How does a small protein cover a surface where greasy side chains sit right beside charged ones? Nonpolar groups gain from being buried, while charges resist burial unless they find a partner. That is the problem posed by this site on a type II toxin-antitoxin system PemK/MazF family toxin from Xanthomonadales. All structures and changes in binding described here are computed, with no measurement to confirm them.

The target: MGIDYHPELGEALWCDYSGIEPEMIKRRLAVVVVPKACQRYRLTTVIPLSTTAPEVLKPWHVKLERDPYPLGDAGEVWAKCDMLNVVSFDRLSGYHRRWNGKRKYEKMKVQPHELQQIRACILHGIGLHDMDRLTALVKGG

The starting binder, a 79-residue minibinder with three helices: GEEEQRELLERIVAALRRERRELEEAYREALPKLDPESPEVLRKAKRLAVVEIALDIAKEDPELFLEVARALAERRRRS

The two are predicted to dock like this:
Amino acid sequence: MGIDYHPELGEALWCDYSGIEPEMIKRRLAVVVVPKACQRYRLTTVIPLSTTAPEVLKPWHVKLERDPYPLGDAGEVWAKCDMLNVVSFDRLSGYHRRWNGKRKYEKMKVQPHELQQIRACILHGIGLHDMDRLTALVKGG
Amino acid sequence: GEEEQRELLERIVAALRRERRELEEAYREALPKLDPESPEVLRKAKRLAVVEIALDIAKEDPELFLEVARALAERRRRS
Repeated sequence: MGIDYHPELGEALWCDYSGIEPEMIKRRLAVVVVPKACQRYRLTTVIPLSTTAPEVLKPWHVKLERDPYPLGDAGEVWAKCDMLNVVSFDRLSGYHRRWNGKRKYEKMKVQPHELQQIRACILHGIGLHDMDRLTALVKGG
Repeated sequence: GEEEQRELLERIVAALRRERRELEEAYREALPKLDPESPEVLRKAKRLAVVEIALDIAKEDPELFLEVARALAERRRRS
């Protein structure tokens, strides 16, 4: 169950969010936001995608230009960069479809500039408790 | 000025690198003692991921990094 490889930075995978706070989202597409070197012990770091626009736009919301899910038809896809989680590879699964009677696996990825926006917005969304110390260095000299 | 911004970036990066070393050590020490999915391990892994993301951005796009850092400092003052 789950994946048996280290996903690429910017790869999107189906993630089973069962039991993960703040809520009972069972399955959502999620974007890997760390490089393979940061994925130790079958753990990676993801943020979820939503087909529902946020009611209140925050600095950590990123609207994707393109749905990375090939069968997606929601019109809008948003990355919620404040919902960062470390998850087991066992929660993750890839996408495939049938073509000429064979399975064809297709990697889902966000675009490079979208990934850059997502990662910057993660810093905004987390509040960066230790960045407060760095900010104090800026002010204090 | 550009020299002031470069100095600030270097200080922030140095602080983040020190934090990464400390978190890596704490994570390595905790891991053999605890379940990999325990709240303590996951908390350390999450903090390490945030620090690594910050360092990646500082390396790949230092202007964007400084923009975010300034915005966070400004948001902190208003709270």

Each mutant is compared with the parent, the best design so far. Swaps are always in the binder.

What do L31→A, R47→H and I53→M do together?

Prediction: Binding is essentially unchanged, and the parent stays. A31 lets go of target Y41, while H47 settles against target D130. In the binder's second helix, M53 keeps isoleucine's contacts with target R119 and I122 but not V34. The gains and losses may offset each other.

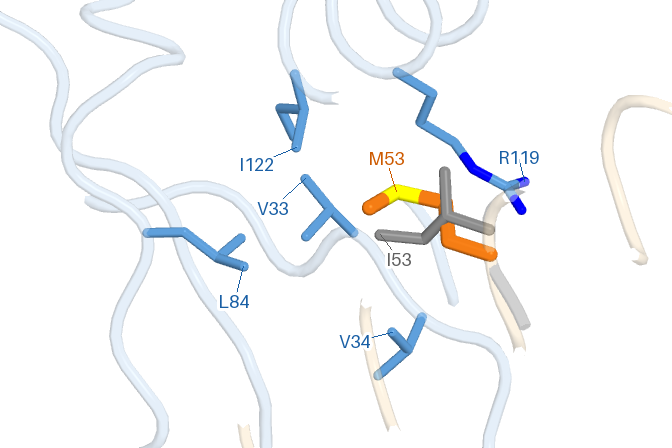
I53→M beside target V33, V34, L84, R119 and I122, with the old side chain gray, the new one orange and the target's residues blue. These views use one predicted model apiece and draw its polar contacts as dashes; the text counts only contacts that most of the models share.

How does the binder take to A49→S, L72→A and A73→L?

Prediction: A gain, making this the new parent. S49 keeps alanine's contact with target T45 and adds a hydrogen bond, pairing two small hydroxyl side chains. In the third helix, A72 gives up leucine's contact with target L128, while L73 reaches target T135, which alanine only grazed. The new hydrogen bond is a plausible contributor, but the swaps cannot be credited separately.

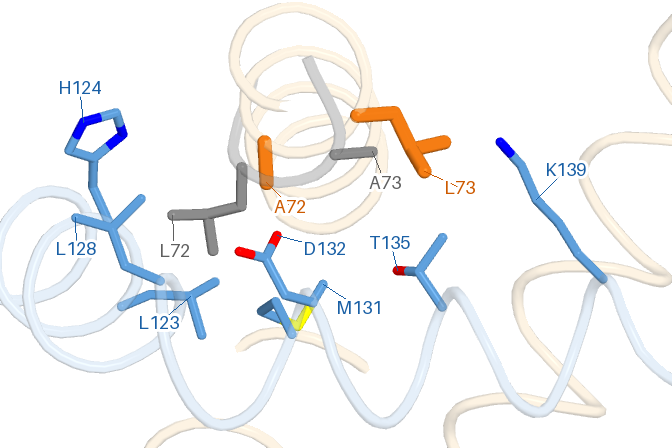
L72→A and A73→L near target L128, M131, D132 and T135.

What comes of R11→E with I57→M?

Prediction: No real change, so neither is kept. In the first helix, R11 donates a hydrogen bond to the backbone of target V138. Glutamate cannot do that and lies against target L137 instead. M57 adds target A120 to isoleucine's partners, R119 and L123, but the binder shifts and its L64 loses A120.

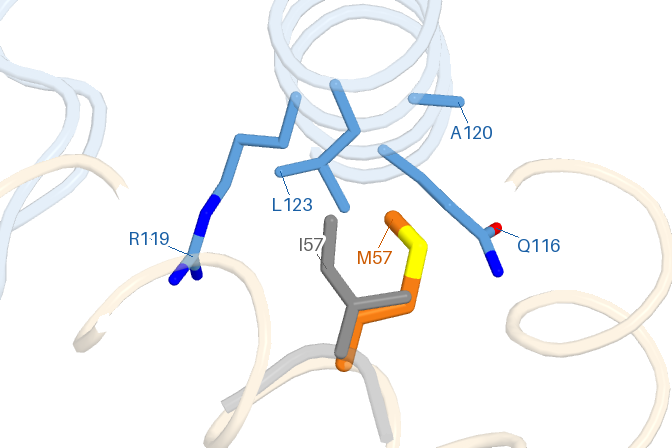
I57→M with target Q116, R119, A120 and L123.

What about A54→V, A72→H and R76→K?

Prediction: Binding holds about level, and the parent stands. V54 reaches target L123 and G127, where alanine only brushed L123. H72 meets target L128 and M131 and hydrogen-bonds to D132. K76 forms a salt bridge with that same aspartate, replacing arginine's bond to its backbone. Extra contacts need not add up to a predicted gain.

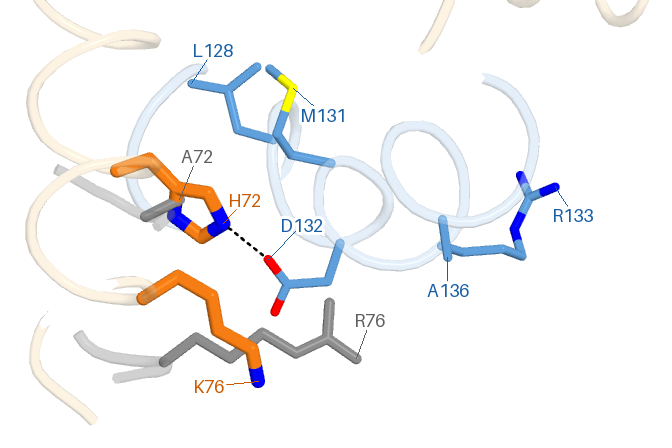
A72→H and R76→K near target L128, M131 and D132.

How do V50→Y and E52→V play out in the second helix?

Prediction: The mutant is on a par with the parent and is set aside. The larger Y50 touches target L84 as well as I126, and V52 adds target P35 to glutamate's contact with C38. Elsewhere, binder E37 trades a hydrogen bond to target S88 for a salt bridge with R91. Both swapped positions appear to have room for nonpolar groups.

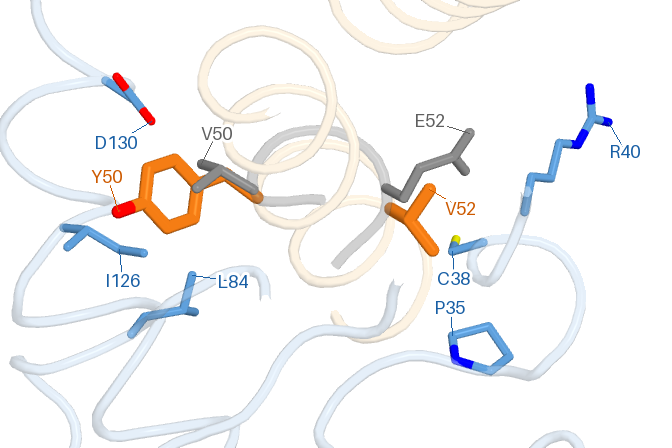
V50→Y and E52→V among target P35, C38, L84 and I126.

What happens with R11→E, F65→L and R76→Q?

Prediction: Neither gain nor loss, and nothing carries forward. E11 loses the backbone bond to target V138, and L65 only skims the target where phenylalanine rested on L123 and M131. Q76 moves its hydrogen bond from target D132 to T135. New contacts from binder V50 and I53 may compensate.

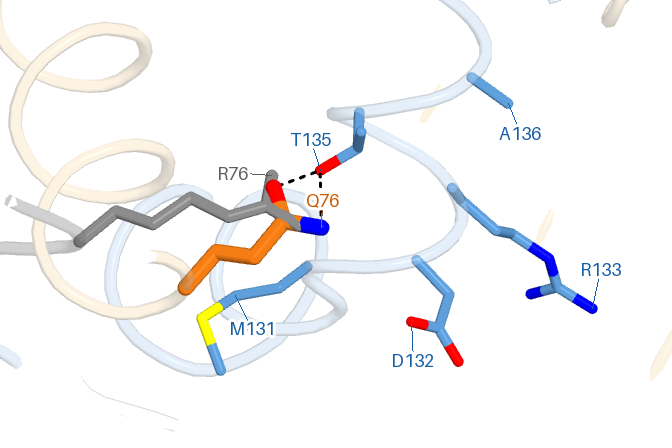
R76→Q near target D132 and T135.

What is the effect of E52→K with I53→A?

Prediction: A loss, so the parent remains. Glutamate lay against target C38, whereas K52 puts a positive charge close to target R40. A53 loses isoleucine's contacts with target V34 and I122 and touches L84 as the binder shifts. Charge repulsion and an underfilled greasy patch are both reasonable suspects.

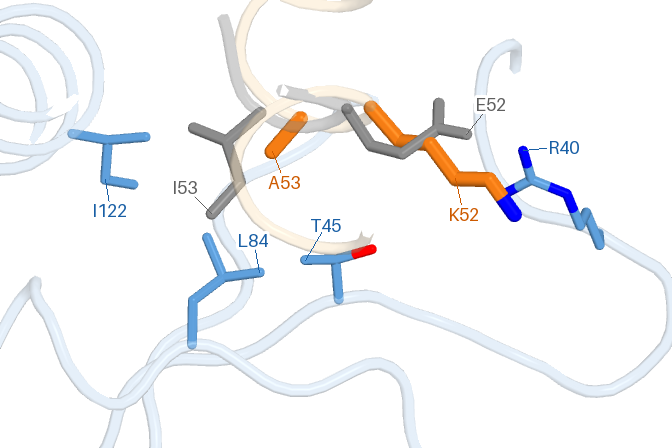
I53→A and E52→K with target R40, T45, L84 and I122, the old binder laid onto the new pose.

Where do S49→K and V68→I lead?

Prediction: A large loss, and the pair is dropped. In the parent, S49 hydrogen-bonds to target T45 and V68 sits against target L123 and H124. The mutant has no reliable modelled structure, so its contacts are unknown. A long, charged lysine in a space that suits serine seems the likelier problem, though the added bulk at 68 could matter too.

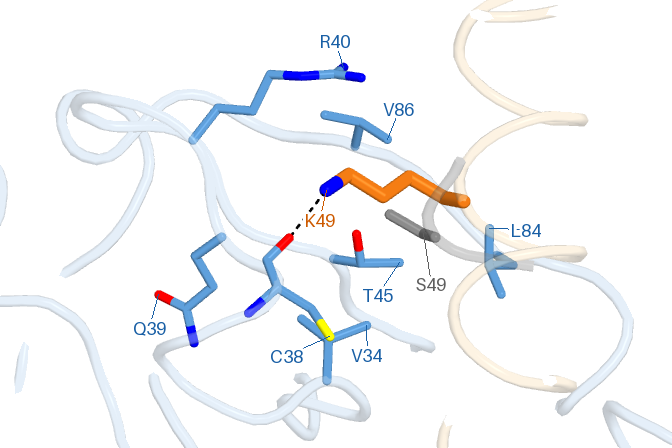
S49→K near target V34, C38, T45 and V86.

What do I53→Y, A54→L and R75→F bring?

Prediction: These swaps are predicted to diminish binding sharply and are discarded. Again the binder cannot be placed with any certainty. In the parent, I53 fits against target V34 and I122, A54 grazes target L123, and R75 hydrogen-bonds to target H124. Enlarging two neighbors may crowd the interface, and phenylalanine cannot replace arginine's bond.

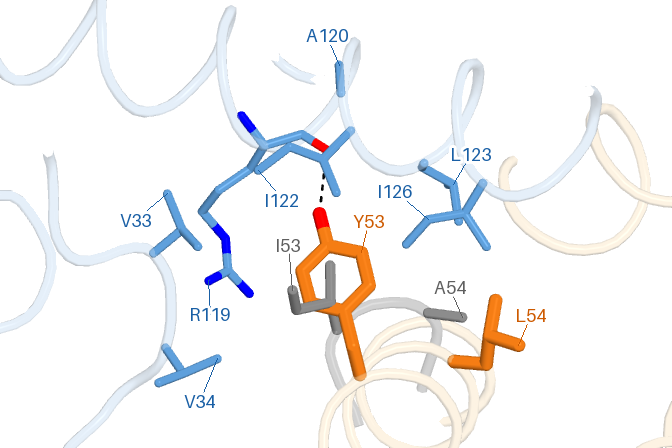
I53→Y and A54→L by target V33, V34, I122 and L123.

How does a mutant with S49→N, E52→D and R75→E fare?

Prediction: Binding declines, and the parent is retained. N49 still hydrogen-bonds to target T45 and also touches V34, while D52 keeps the contact with target C38. The clearest casualty is at 75, where glutamate loses arginine's bond to target H124. That may explain the result, although no mutant changes 75 alone.

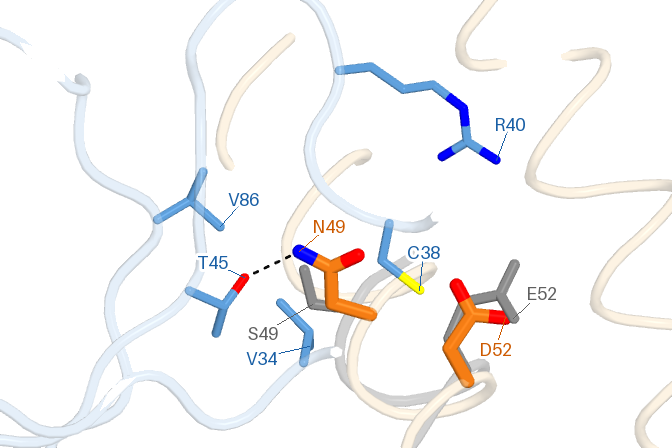
S49→N and E52→D near target V34, C38 and T45.

What follows from R11→Y, I12→G and E52→I?

Prediction: Little difference, so the parent continues. Y11 exchanges arginine's hold on target V138 for contact with L137, and position 12 is only loosely engaged before or after. I52 covers target P35 and C38, as valine did. The binder shifts and its first helix finds new contacts, suggesting that this helix has several comparable ways to sit.

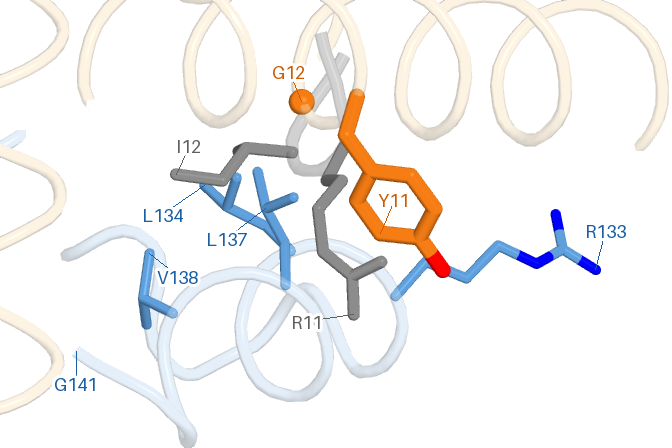
R11→Y and I12→G near target L134, L137 and V138.

Do I12→M and L48→V change anything?

Prediction: Not appreciably, and both are left behind. M12 reaches target L134, whereas isoleucine just brushed V138. Position 48 stays at the fringe of target R40 with either side chain. Binder E24 picks up a salt bridge to that arginine, with no net predicted benefit.

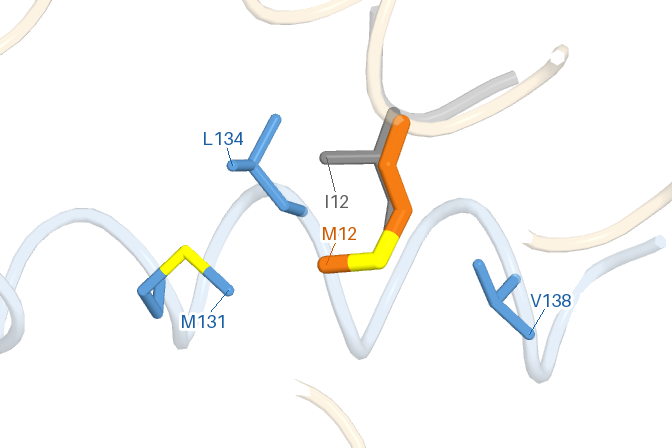
I12→M with target M131, L134 and V138.

What about L23→Y and R28→D in the first helix?

Prediction: The pair is predicted to boost binding and becomes the parent. Neither old side chain has a lasting contact with the target. Y23 now hydrogen-bonds to target R133, which leucine cannot do. D28 makes no steady contact here either, but turning a positive charge negative may suit a surface bearing arginines.

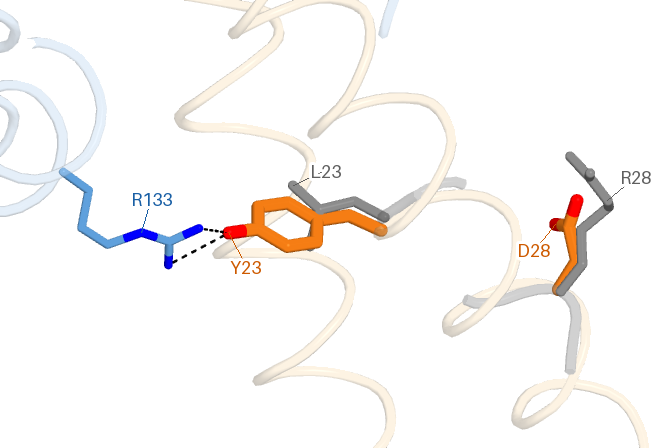
L23→Y and R28→D with target R133.

How do I53→M and D56→Q work together?

Prediction: They bring a loss and are not adopted. In this parent, I53 nestles against target V33 and V34, while methionine leaves them for I122. Q56 stays beside target P35 but turns aspartate's salt bridge with R119 into a hydrogen bond. This mutant alone cannot tell us which change matters.

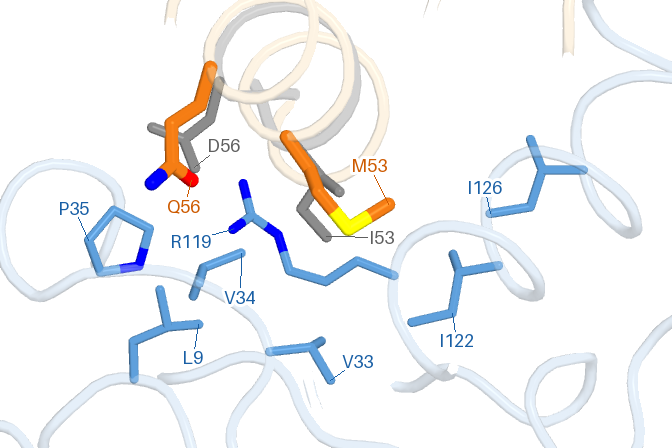
I53→M and D56→Q among target V33, V34, P35, R119 and I122.

What do L16→M, I57→Q and R76→L add up to?

Prediction: Weaker binding, so the parent stays. Position 16 moves from target L134 to M131, and L76 finds target H129 where arginine made only glancing contacts. Q57 keeps isoleucine's partners, target R119 and L123, but sets a polar amide against largely nonpolar groups. That could be costly, as could the disappearance of binder E52's salt bridge to target R40.

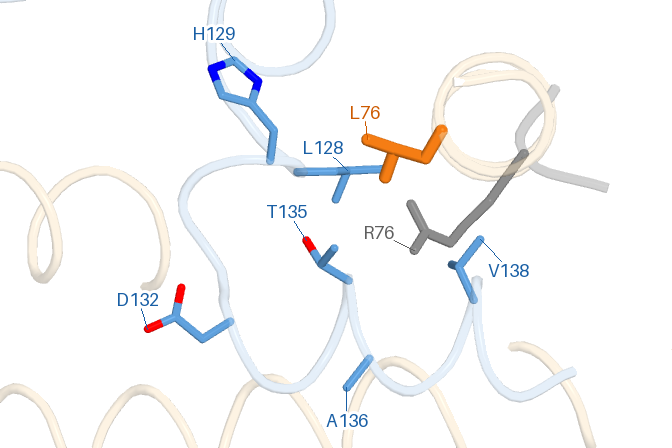
R76→L near target H129, D132 and T135.

And L31→A, D56→Q and I57→L?

Prediction: A gain, and all three enter the parent. A31 touches target Y41, which leucine was no longer doing. Q56 gives up the salt bridge but lies along target R119, and L57 spans target Q116, R119 and A120 in place of R119 and L123. Binder D28 also gains a salt bridge to target R40. L31→A and D56→Q have each appeared without a predicted gain, so leucine at 57 or the combination may be responsible.

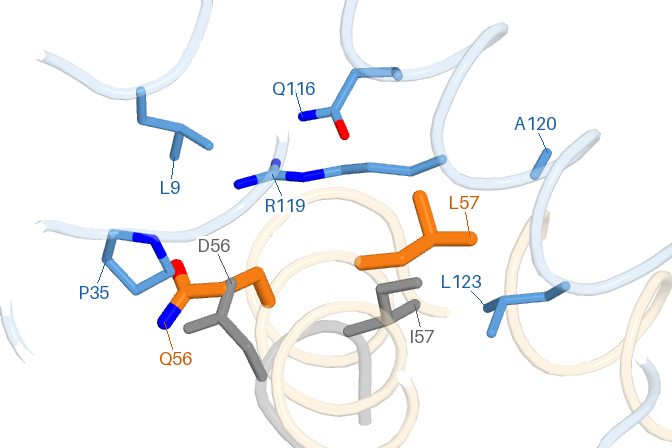
I57→L and D56→Q with target P35, Q116, R119, A120 and L123.

What is the result of L34→Y, I53→M and D61→N?

Prediction: Binding falls, and the parent is kept. Binder loop position 34 stays clear of the target either way. N61 gains a hydrogen bond to target Q116, but binder E60 loses its own. Meanwhile, M53 picks up target L84 and drops V34 and L123, perhaps because an unbranched chain fills this space less well.

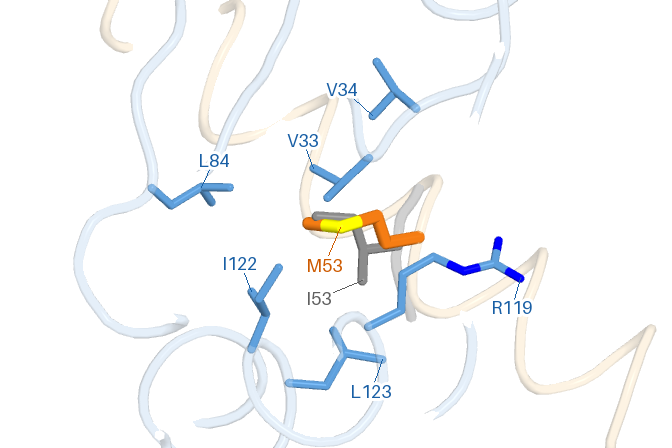
I53→M among target V33, V34, L84, R119, I122 and L123.

What happens when R47→H accompanies I53→M?

Prediction: A loss, leaving the parent in place. Position 47 has no steady target contact with either residue, while M53 again trades target V34 and L123 for L84. The salt bridge between binder D28 and target R40 also goes. Methionine is the likely cause, though both swaps were tolerated alongside L31→A in the starting design, where isoleucine had fewer contacts to lose.

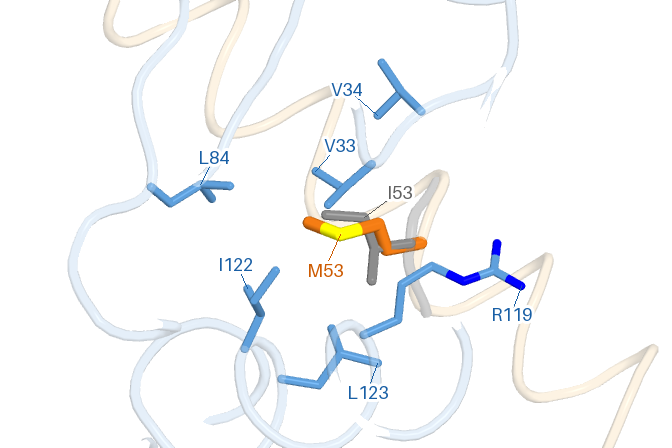
I53→M beside target V34, L84, I122 and L123.

The best design carries L23→Y, R28→D, L31→A, A49→S, D56→Q, I57→L, L72→A and A73→L. It shows a large predicted gain over the start, and its interface is modelled with confidence.

Its sequence: GEEEQRELLERIVAALRRERREYEEAYDEAAPKLDPESPEVLRKAKRLSVVEIALQLAKEDPELFLEVARAALERRRRS

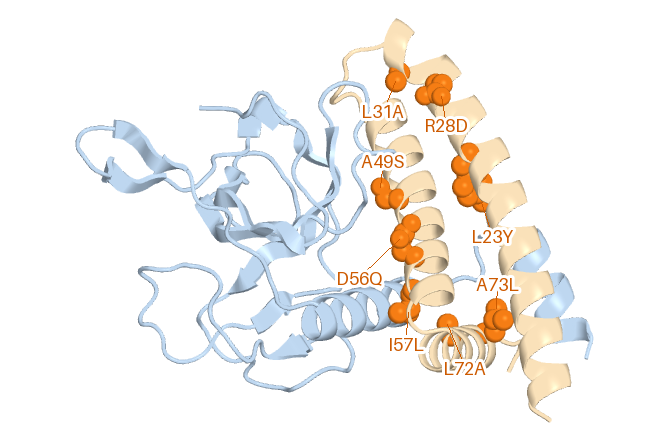
The whole final complex, with the target pale blue, the binder pale orange and the side chains that differ from the start as orange spheres.

So what does this target want? The predictions favor a closely fitted second helix. Binder position 53 does best as isoleucine, set among target V33, V34, R119, I122 and L123. They favor a small hydroxyl at 49 for target T45 and a nonpolar side chain, preferably leucine, at 57. Binder L42, A45 and K46 hold target V86 and L84, while L64, F65 and V68 cover the patch formed by target A120, L123 and L128.

Around that core, the predictions favor acids facing the target's arginines: binder E24 and D28 for R40, E37 for R91 and E60 for R119. Binder Y27 and A31 meet target Y41, and R75 supplies hydrogen bonds to target H124. Binder positions 11, 12 and 76 appear more forgiving.

Although the evidence comes from combined swaps, the predictions argue against lysine at 49 or 52, against alanine, methionine or tyrosine at 53, against enlarging 53 and 54 together, and against giving up the arginine at 75.